# A nanobody against a Gallionella DUF3876 protein

The surface this nanobody covers combines a short helix, a strand and nearby loops, with an arginine set beside hydrophobic and aromatic side chains. It belongs to a DUF3876 domain-containing protein from Gallionella sp., and the sequence may represent just one domain.

Target: MVLMSFSSSANAETPMVNKHLVRLLGKWESPQGAVIFNANRTCVYKGKKYICAIADGAIQIKKRKVVIVFPYRFQNGQLIISDRNISTAYTRVSYPH

Starting nanobody: QVQLVQSGGGLVQAGGSLRLSCAASVRTFIVYLMGWYRQAPGKQRELVADIDRGGSTNYADSGKGRFTISRDNAKNTVYLQMNRLKPEDTAVYYCHALAVSTGVRSAWGQGTQVTVSS

In silico complex, binder last:
């Protein structure tokens, strides 16, 4: 697992292409709930909206003054996100635009 | 504006092969995540495969081991090689292009029918 730092200047002012974000864009559902990734680097996770950064295999959510890192991978077309010891498989339910 | 023109497809017997092609009219093709999706009657459009700028691929379970996505960046074209086709592969196949830069740029191809007879 690789932790990438948030760059406030790059995230706030520079329109950066994040090659890892492109595969996550849209809405994904599981029996445990939904996750949404938006092009403006926000996401909805467990019903709350966050500023999110995507690195290779890592979803980084800014929560107050801390960045929390969730490993992810794609398996058989599904998005697998790990939260501590629990992995959840999500199926895409909507695509960008 | 991204425009995608698909070719290939058609009718084939089970066990046969088809190659789908999708040509993109874009300035910087390499930055796009290119993908193939399919939609059978009465079903939701589903991912078949995608391939990113670095050649990293992602395959859905339904065609894994039988389908291969590839891209030719010199020709602005993405391909889907479909081998050992089954009747359940019958669907309209759609090419998709997606890039995130100053905004989201995306497009769908017009669709091509693939029909696999038993």
């Amino acid at each position: 697992m690789v932790l990438m730092s948030f760059s406030s200047s790059a995230n706030a002012e520079t329109p950066m292409v994040n090659k890892h974000l492109v595969r996550l864009l849209g809405k994904w559902e599981s029996p445990q709930g939904a996750v949404i990734f938006n092009a403006n680097r926000t996401c909805v996770y467990k019903g709350k909206k966050y500023i999110c950064a995507i690195a290779d295999g890592a979803i980084q959510i800014k929560k107050r003054k801390v960045v929390i890192v969730f490993p992810y991978r794609f398996q058989n077309g599904q998005l697998i996100i790990s939260d501590r010891n629990i992995s959840t498989a999500y199926t895409r339910v909507s695509y960008p635009h | 504006q991204v425009q995608l023109v698909q070719s290939g497809g058609g009718l084939v017997q089970a066990g046969g092969s088809l190659r789908l092609s999708c040509a993109a009219s874009v300035r910087t093709f390499i930055v796009y995540l290119m993908g193939w999706y399919r939609q059978a009657p009465g079903k939701q459009r589903e991912l078949v495969a995608d391939i990113d700028r670095g050649g990293s691929t992602n395959y859905a379970d339904s065609g894994k081991g039988r389908f291969t996505i590839s891209r030719d960046n010199a020709k602005n074209t993405v391909y889907l090689q479909m081998n050992r086709l089954k009747p359940e592969d019958t669907a309209v196949y759609y090419c998709h292009a997606l890039a995130v830069s100053t905004g989201v740029r995306s497009a769908w191809g017009q669709g091509t029918q693939v029909t696999v007879s038993s």

Every structure and every effect on binding described here is computed, not measured. Numbering is sequential along each chain, without an antibody scheme. Each round makes one or more swaps in the binder's parent sequence, the best design so far, and is judged against it.

## CDR2 and the central leucines

Round 1. The binder's Ser56 hydrogen-bonds to target Arg23 through both backbone and side chain. What does Ser56Asn do?

Prediction: The variant ranks worse and has no reliable pose. Asparagine can also form hydrogen bonds, so the contacts leave the loss unexplained.

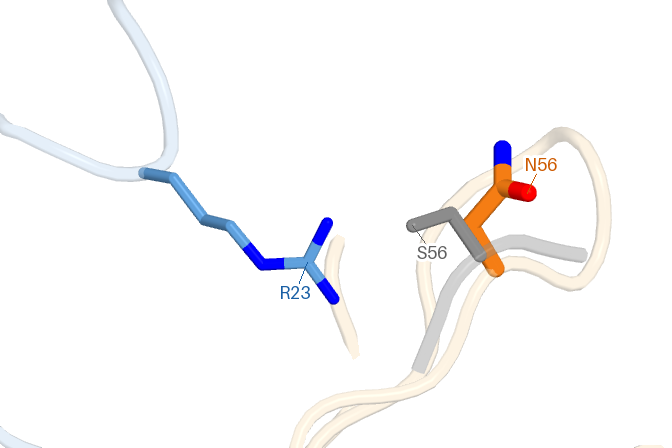
Ser56Asn beside target Arg23, with the old side chain gray, the new one orange and target residues blue. Throughout, dashed lines are the polar contacts of just the one model drawn; a bond that most other predictions lack is treated as absent in the text.

Round 2. Binder Leu98 rests on the target's Val22, Leu25 and Pro96, while Ser106 grazes its Pro96 and His97. How does Leu98Ile + Ser106Asp fare?

Prediction: It ranks about level, and the parent sequence stays. Ile98 meets target Val22 and Tyr95, and Asp106 finds no lasting partner. One hydrophobic fit seems to replace another.

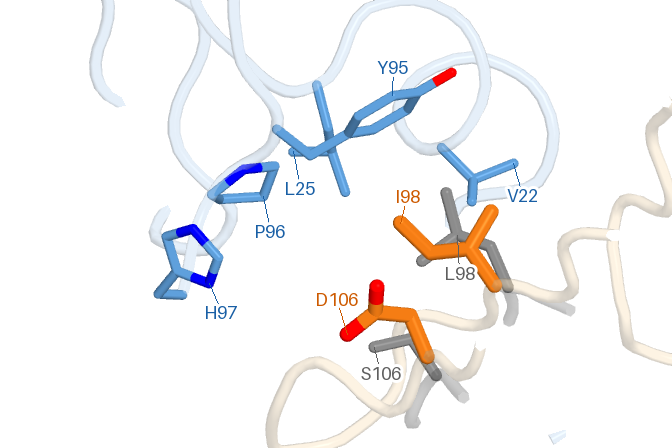
Leu98Ile + Ser106Asp with target Val22, Leu25, Tyr95, Pro96 and His97.

Round 3. Binder Leu33 lies against target Val22 and Arg23, and binder Val104 against target Pro96. What follows from Leu33Asn + Val104Tyr?

Prediction: Binding is expected to weaken sharply, with no dependable pose. A polar amide may suit Val22 poorly, or tyrosine may crowd the loop; either could be responsible.

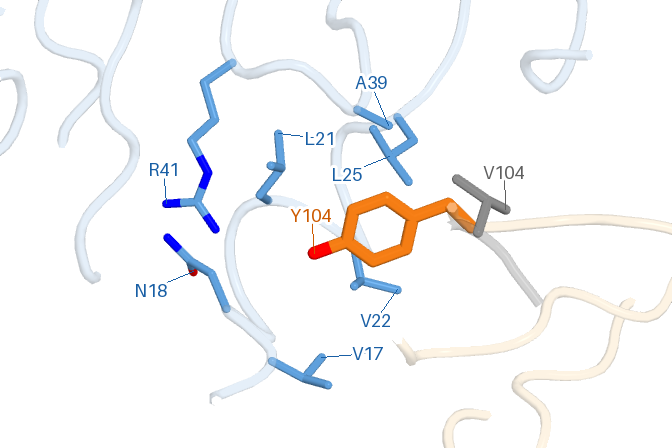
Val104Tyr near target Val17, Val22, Leu25 and Ala39.

Round 4. What about Leu33Tyr alone, at that same contact with target Val22 and Arg23?

Prediction: This swap is predicted to impair binding severely, and the docking becomes uncertain. The space against the helix probably fits leucine better than a large ring.

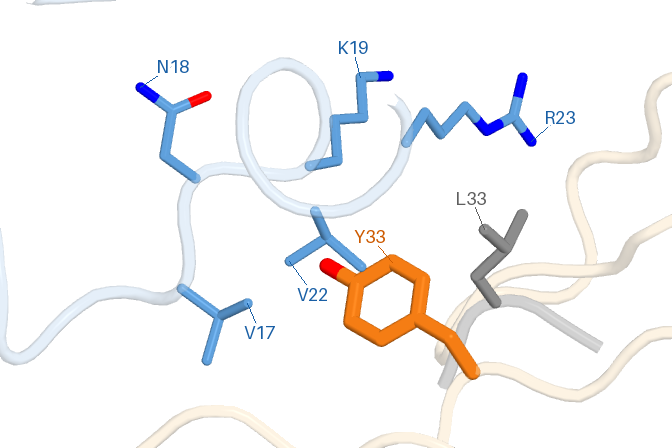
Leu33Tyr beside target Lys19, Val22 and Arg23.

Round 5. In the binder, Arg53 brushes target Lys19 and Asn58 leans on target Phe74. Where does Arg53Gly + Asn58Thr rank?

Prediction: It ranks far worse and lacks a convincing pose. Glycine may loosen CDR2, or threonine may fit poorly against Phe74.

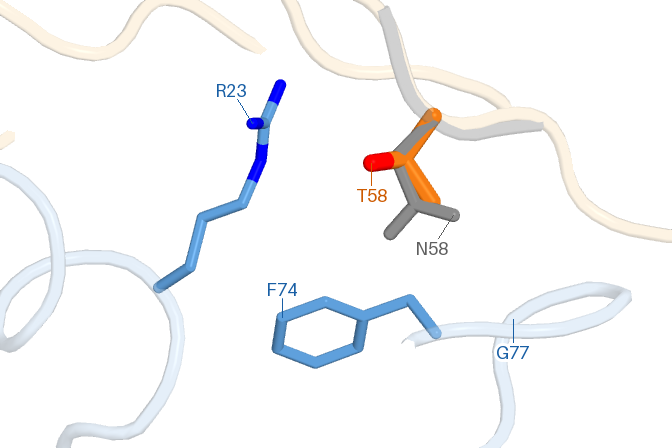
Asn58Thr, laid onto the parent sequence's pose, with target Arg23, Phe74 and Gly77.

Round 6. Binder Leu98 covers target Val22, Leu25 and Pro96, and binder Ser101 just reaches target Met16. What is the effect of Leu98Ser + Ser101Thr?

Prediction: Modelled binding weakens greatly, and no clear pose emerges. Since isoleucine is tolerated at 98, lost hydrophobic bulk is the likelier cause, though the swaps are not separated.

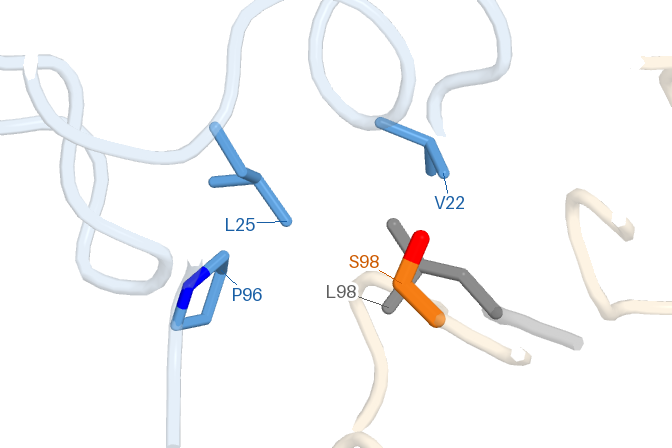
Leu98Ser facing target Val22, Leu25 and Pro96.

## The CDR3 and CDR1 loops

Round 7. The binder's Thr102 has no persistent contact with the target. Does Thr102Asp matter?

Prediction: The ranking is essentially unchanged, and the parent sequence is kept. Asp102 also stays free, so solvent probably accommodates its charge.

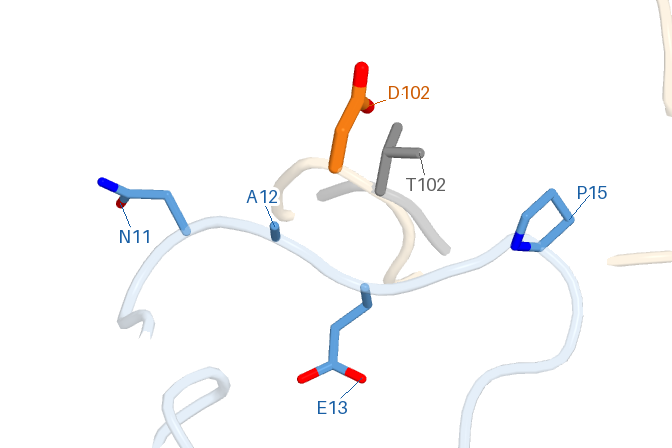
Thr102Asp near target Asn11, Ala12, Glu13 and Pro15.

Round 8. Binder Val100 sits on target Leu25, and binder Ser106 skims target Pro96 and His97. How does Val100Met + Ser106Gly compare?

Prediction: The pair ranks much worse, with no trustworthy pose. Losing valine's branching while adding a glycine might leave CDR3 too flexible.

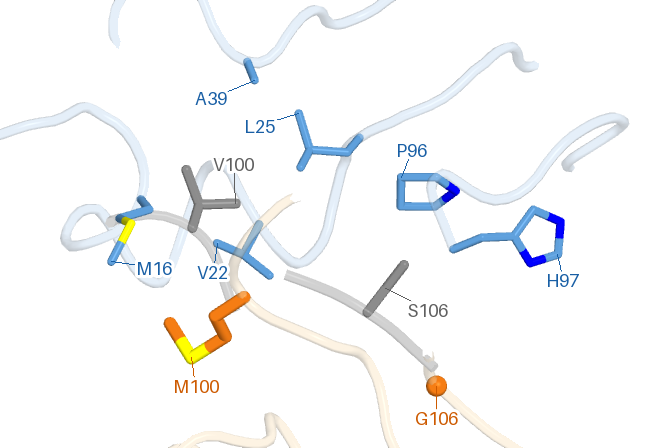
Val100Met + Ser106Gly with target Met16, Leu25, Pro96 and His97.

Round 9. Binder Tyr32, in CDR1, makes no steady contact with the target. What does Tyr32Gln bring?

Prediction: It is predicted to strengthen binding greatly and becomes the parent sequence. Gln32 packs against target Val22. Elsewhere, binder Leu47 gains target Gly77, while binder Val100 leaves target Leu25. The slimmer side chain may let the nanobody seat itself better on the helix.

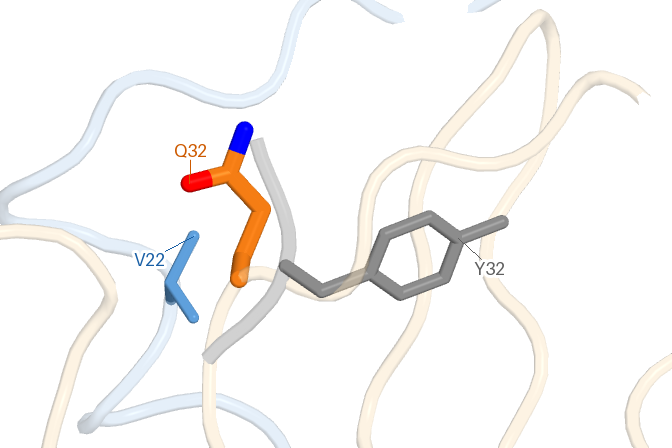
Tyr32Gln beside target Val22.

## Around the target's Arg23 and Tyr95

Round 10. Binder Asp52 forms a salt bridge with target Arg23, and Ser101 now has no regular partner. What happens with Asp52Glu + Ser101Gly?

Prediction: The variant ranks better, and both swaps carry forward. Glu52 keeps the bridge and also packs along Arg23, although binder Leu33 loses that contact. Gly101 grazes target Thr14. The longer side chain at 52 may help, but glycine could contribute too.

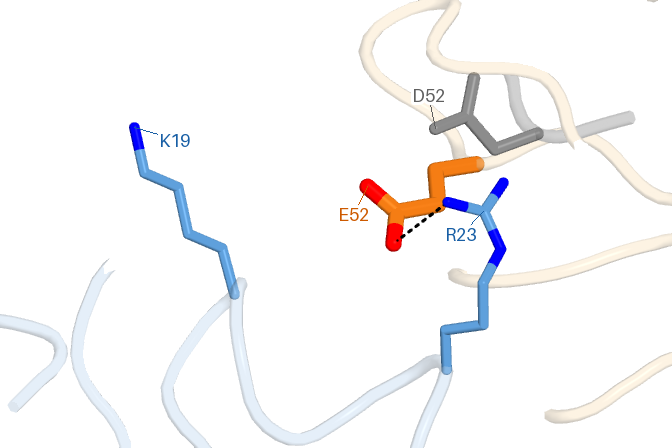
Asp52Glu with target Lys19 and Arg23.

Round 11. Binder Tyr59 makes a backbone-to-backbone hydrogen bond with target Gly77, and binder His96 rests on target Tyr95. How does Tyr59Lys + His96Ile do?

Prediction: The pair is predicted to improve binding and enters the parent sequence. Both contacts persist, so they do not explain the gain. Isoleucine may offer the Tyr95 ring a more hydrophobic partner, while the backbone bond needs no particular side chain.

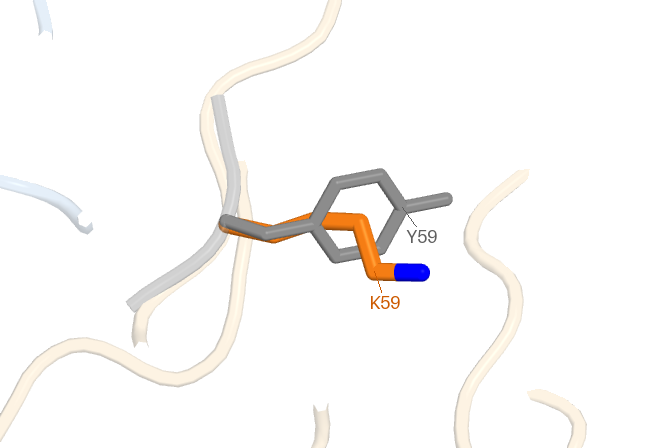
Tyr59Lys, with no target residue close enough to draw.

Round 12. Binder Leu33 now only brushes target Val22, Arg23 and Tyr95, while binder Leu98 packs against target Leu25 and Pro96. What comes of Leu33Ile + Leu98Pro?

Prediction: Computed binding falls steeply, and the pose is uncertain. Proline removes a backbone NH and may distort CDR3; isoleucine's different branching may also fit badly at 33.

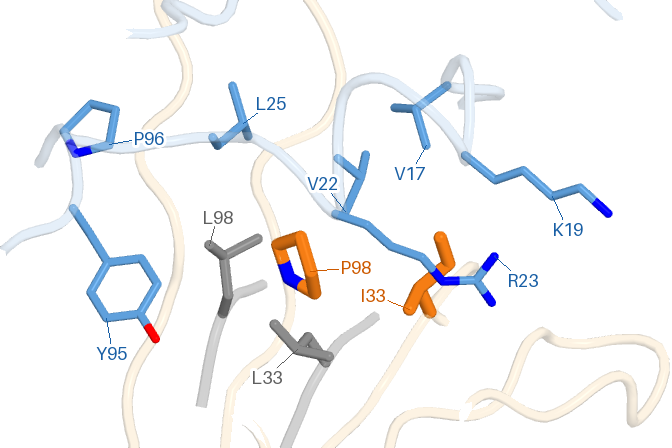
Leu33Ile + Leu98Pro with target Val22, Arg23, Leu25, Tyr95 and Pro96.

Round 13. The binder's Asp50 and Glu52 both form salt bridges with target Arg23. What does Asp50Ala + Glu52Lys do?

Prediction: It ranks far worse and yields no reliable pose. Both acids are gone and a positive charge is placed near the arginine, which plausibly turns attraction into repulsion.

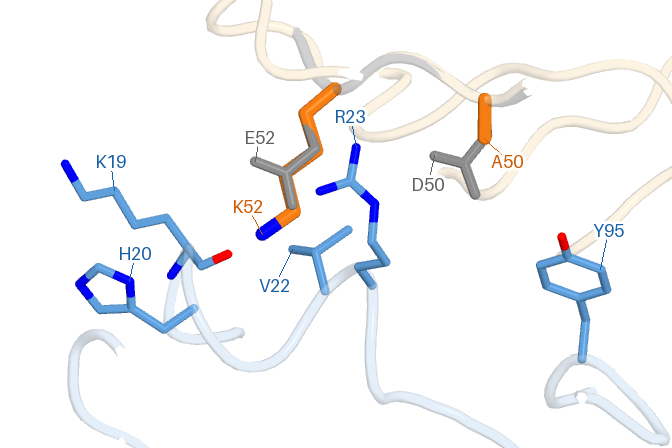
Asp50Ala + Glu52Lys, laid onto the parent sequence's pose, with target Lys19, Val22 and Arg23.

Round 14. And Asp50Tyr alone, changing just one of the binder's salt-bridge partners for target Arg23?

Prediction: This too is predicted to weaken binding heavily, leaving no settled pose. Glu52 evidently cannot compensate, though the added bulk may matter as well as the lost charge.

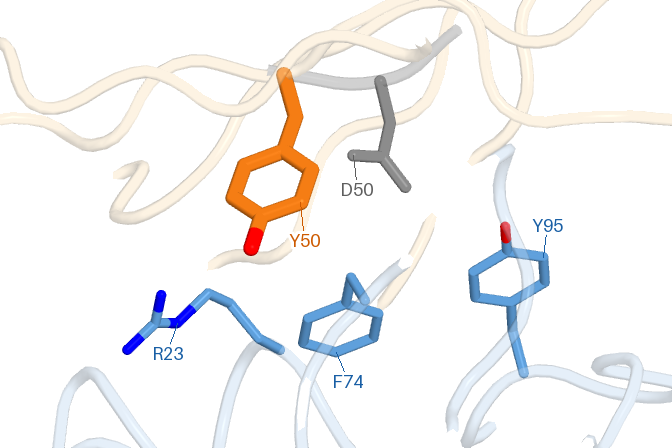
Asp50Tyr among target Arg23, Phe74 and Tyr95.

## CDR3 and the helix-facing side of CDR2

Round 15. Binder Gly101 has no stable contact, and binder Val104 nestles against target Leu25, Ala39 and Pro96. How does Gly101Trp + Val104Glu fare?

Prediction: The ranking drops a long way. Trp101 only skims target Thr14 and Pro15, while Glu104 keeps Ala39 and Pro96 but loses Leu25. A charge on this nonpolar patch is probably costly, though tryptophan may share the blame.

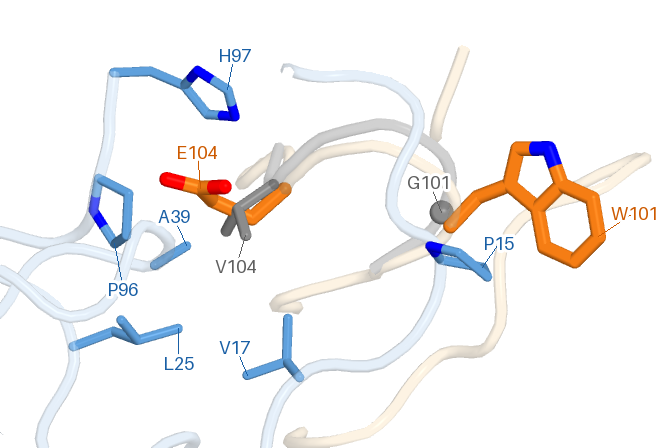
Gly101Trp + Val104Glu with target Pro15, Leu25, Ala39 and Pro96.

Round 16. Binder Glu52 packs along target Arg23 and pairs with its charge, while binder Thr57 touches it lightly. What is the result of Glu52Leu + Thr57Val?

Prediction: Together they are predicted to strengthen binding, giving a new parent sequence. Leu52 gives up the salt bridge but packs on target Val22 and Arg23, and binder Leu33 regains Arg23. Val57 still only brushes it. With Asp50 pairing the charge, covering the arginine's nonpolar stem may be worth more than a second acid, although Val57 could also help.

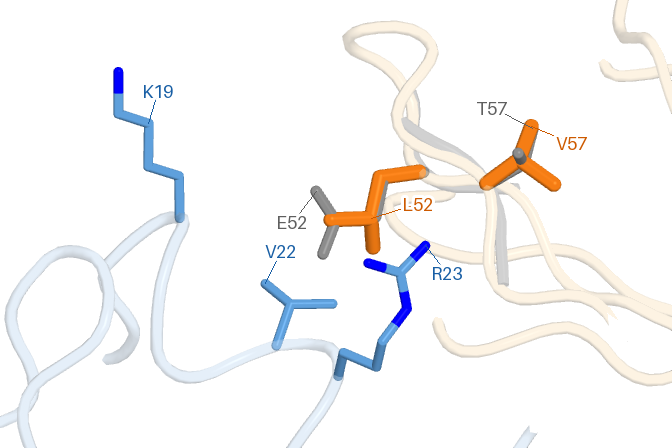
Glu52Leu + Thr57Val with target Lys19, Val22 and Arg23.

Round 17. Binder Ser56 still hydrogen-bonds to target Arg23, and binder Val100 now lies on target Val17. What changes with Ser56Glu + Val100Ile?

Prediction: The ranking hardly moves, and neither swap is kept. Glu56 retains only the backbone bond, Ile100 stays on Val17, and binder Val104 loses target Ala39. Serine's hydroxyl therefore seems dispensable here.

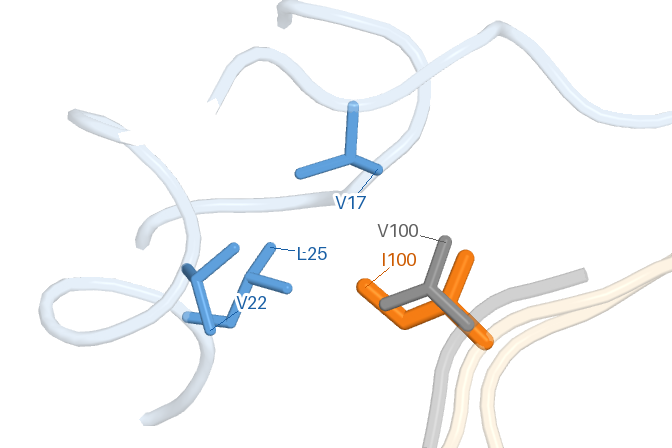
Val100Ile near target Val17, Val22 and Leu25.

Round 18. Binder Ser106 now hydrogen-bonds to the backbone of target Pro96. Does Ser106Ala make a difference?

Prediction: It ranks about the same, so the parent sequence stands. Ala106 packs against target Tyr95, and binder Val104 again loses target Ala39. The new packing may offset the missing bond.

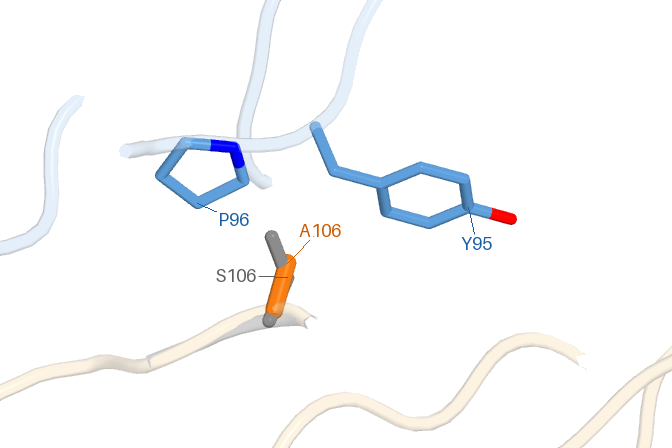
Ser106Ala beside target Tyr95 and Pro96.

Round 19. Binder Leu52 covers target Val22 and Arg23, and binder Ile96 meets target Tyr95. What happens when Leu52Asp + Ile96His restores the starting residues?

Prediction: The pair is predicted to impair binding and is dropped. Asp52 scarcely reaches Arg23, binder Ser56 loses its side-chain bond to that arginine, and His96 stays on Tyr95. This fits a preference for hydrophobic packing at one or both positions.

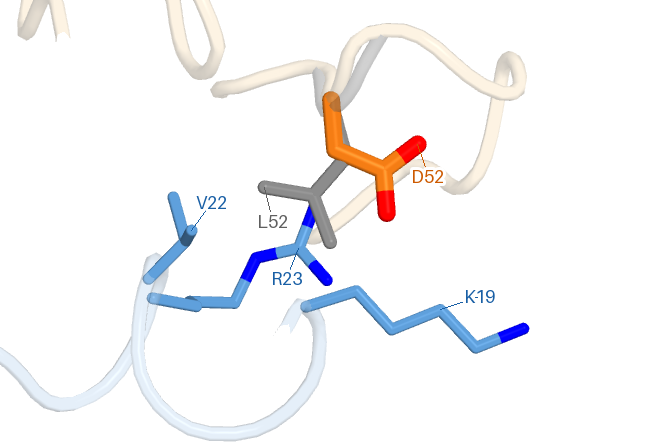
Leu52Asp with target Lys19, Val22 and Arg23.

## The whole interface

The best design comes from round 16 and ranks far better than the start, with a confidently modelled interface. It carries Tyr32Gln + Asp52Leu + Thr57Val + Tyr59Lys + His96Ile + Ser101Gly.

Final nanobody: QVQLVQSGGGLVQAGGSLRLSCAASVRTFIVQLMGWYRQAPGKQRELVADILRGGSVNKADSGKGRFTISRDNAKNTVYLQMNRLKPEDTAVYYCIALAVGTGVRSAWGQGTQVTVSS

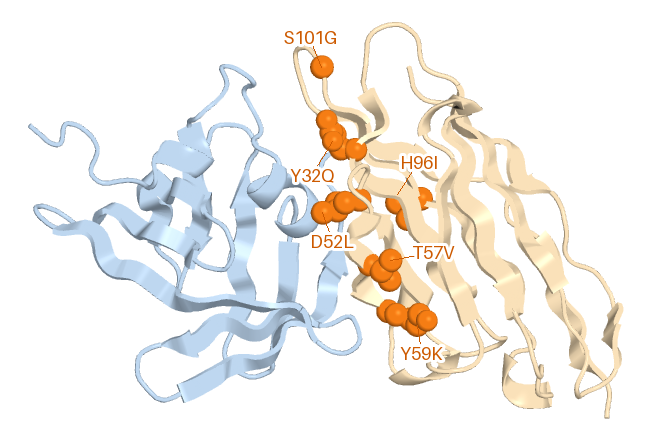
The final complex, with the target pale blue, the binder pale orange and side chains that differ from the start as orange spheres.

At the target's helix, the predictions favor an acid at binder position 50 to pair with Arg23, flanked by Leu33 and Leu52. They also favor glutamine over tyrosine at binder position 32, against target Val22, the one gain traced to a single swap.

The target's Val17, Leu25, Ala39, Tyr95 and Pro96 appear to want aliphatic side chains of modest size, supplied by binder Ile96, Leu98, Val100 and Val104. Framework Tyr37 and Trp108 add packing on target Tyr95. Around the target's Phe74, Asn76 and Gly77, the models use binder Leu47, Asn58, Asp61, Lys64 and the backbone at 59. Binder positions 102 and 106 tolerate some variation.

The predictions argue against tyrosine at binder positions 33 and 50 and asparagine at 56. Less certainly, because these swaps come in pairs, they disfavor serine or proline at 98, a ring or charge at 104, and a positive charge at 52 facing the target's Arg23.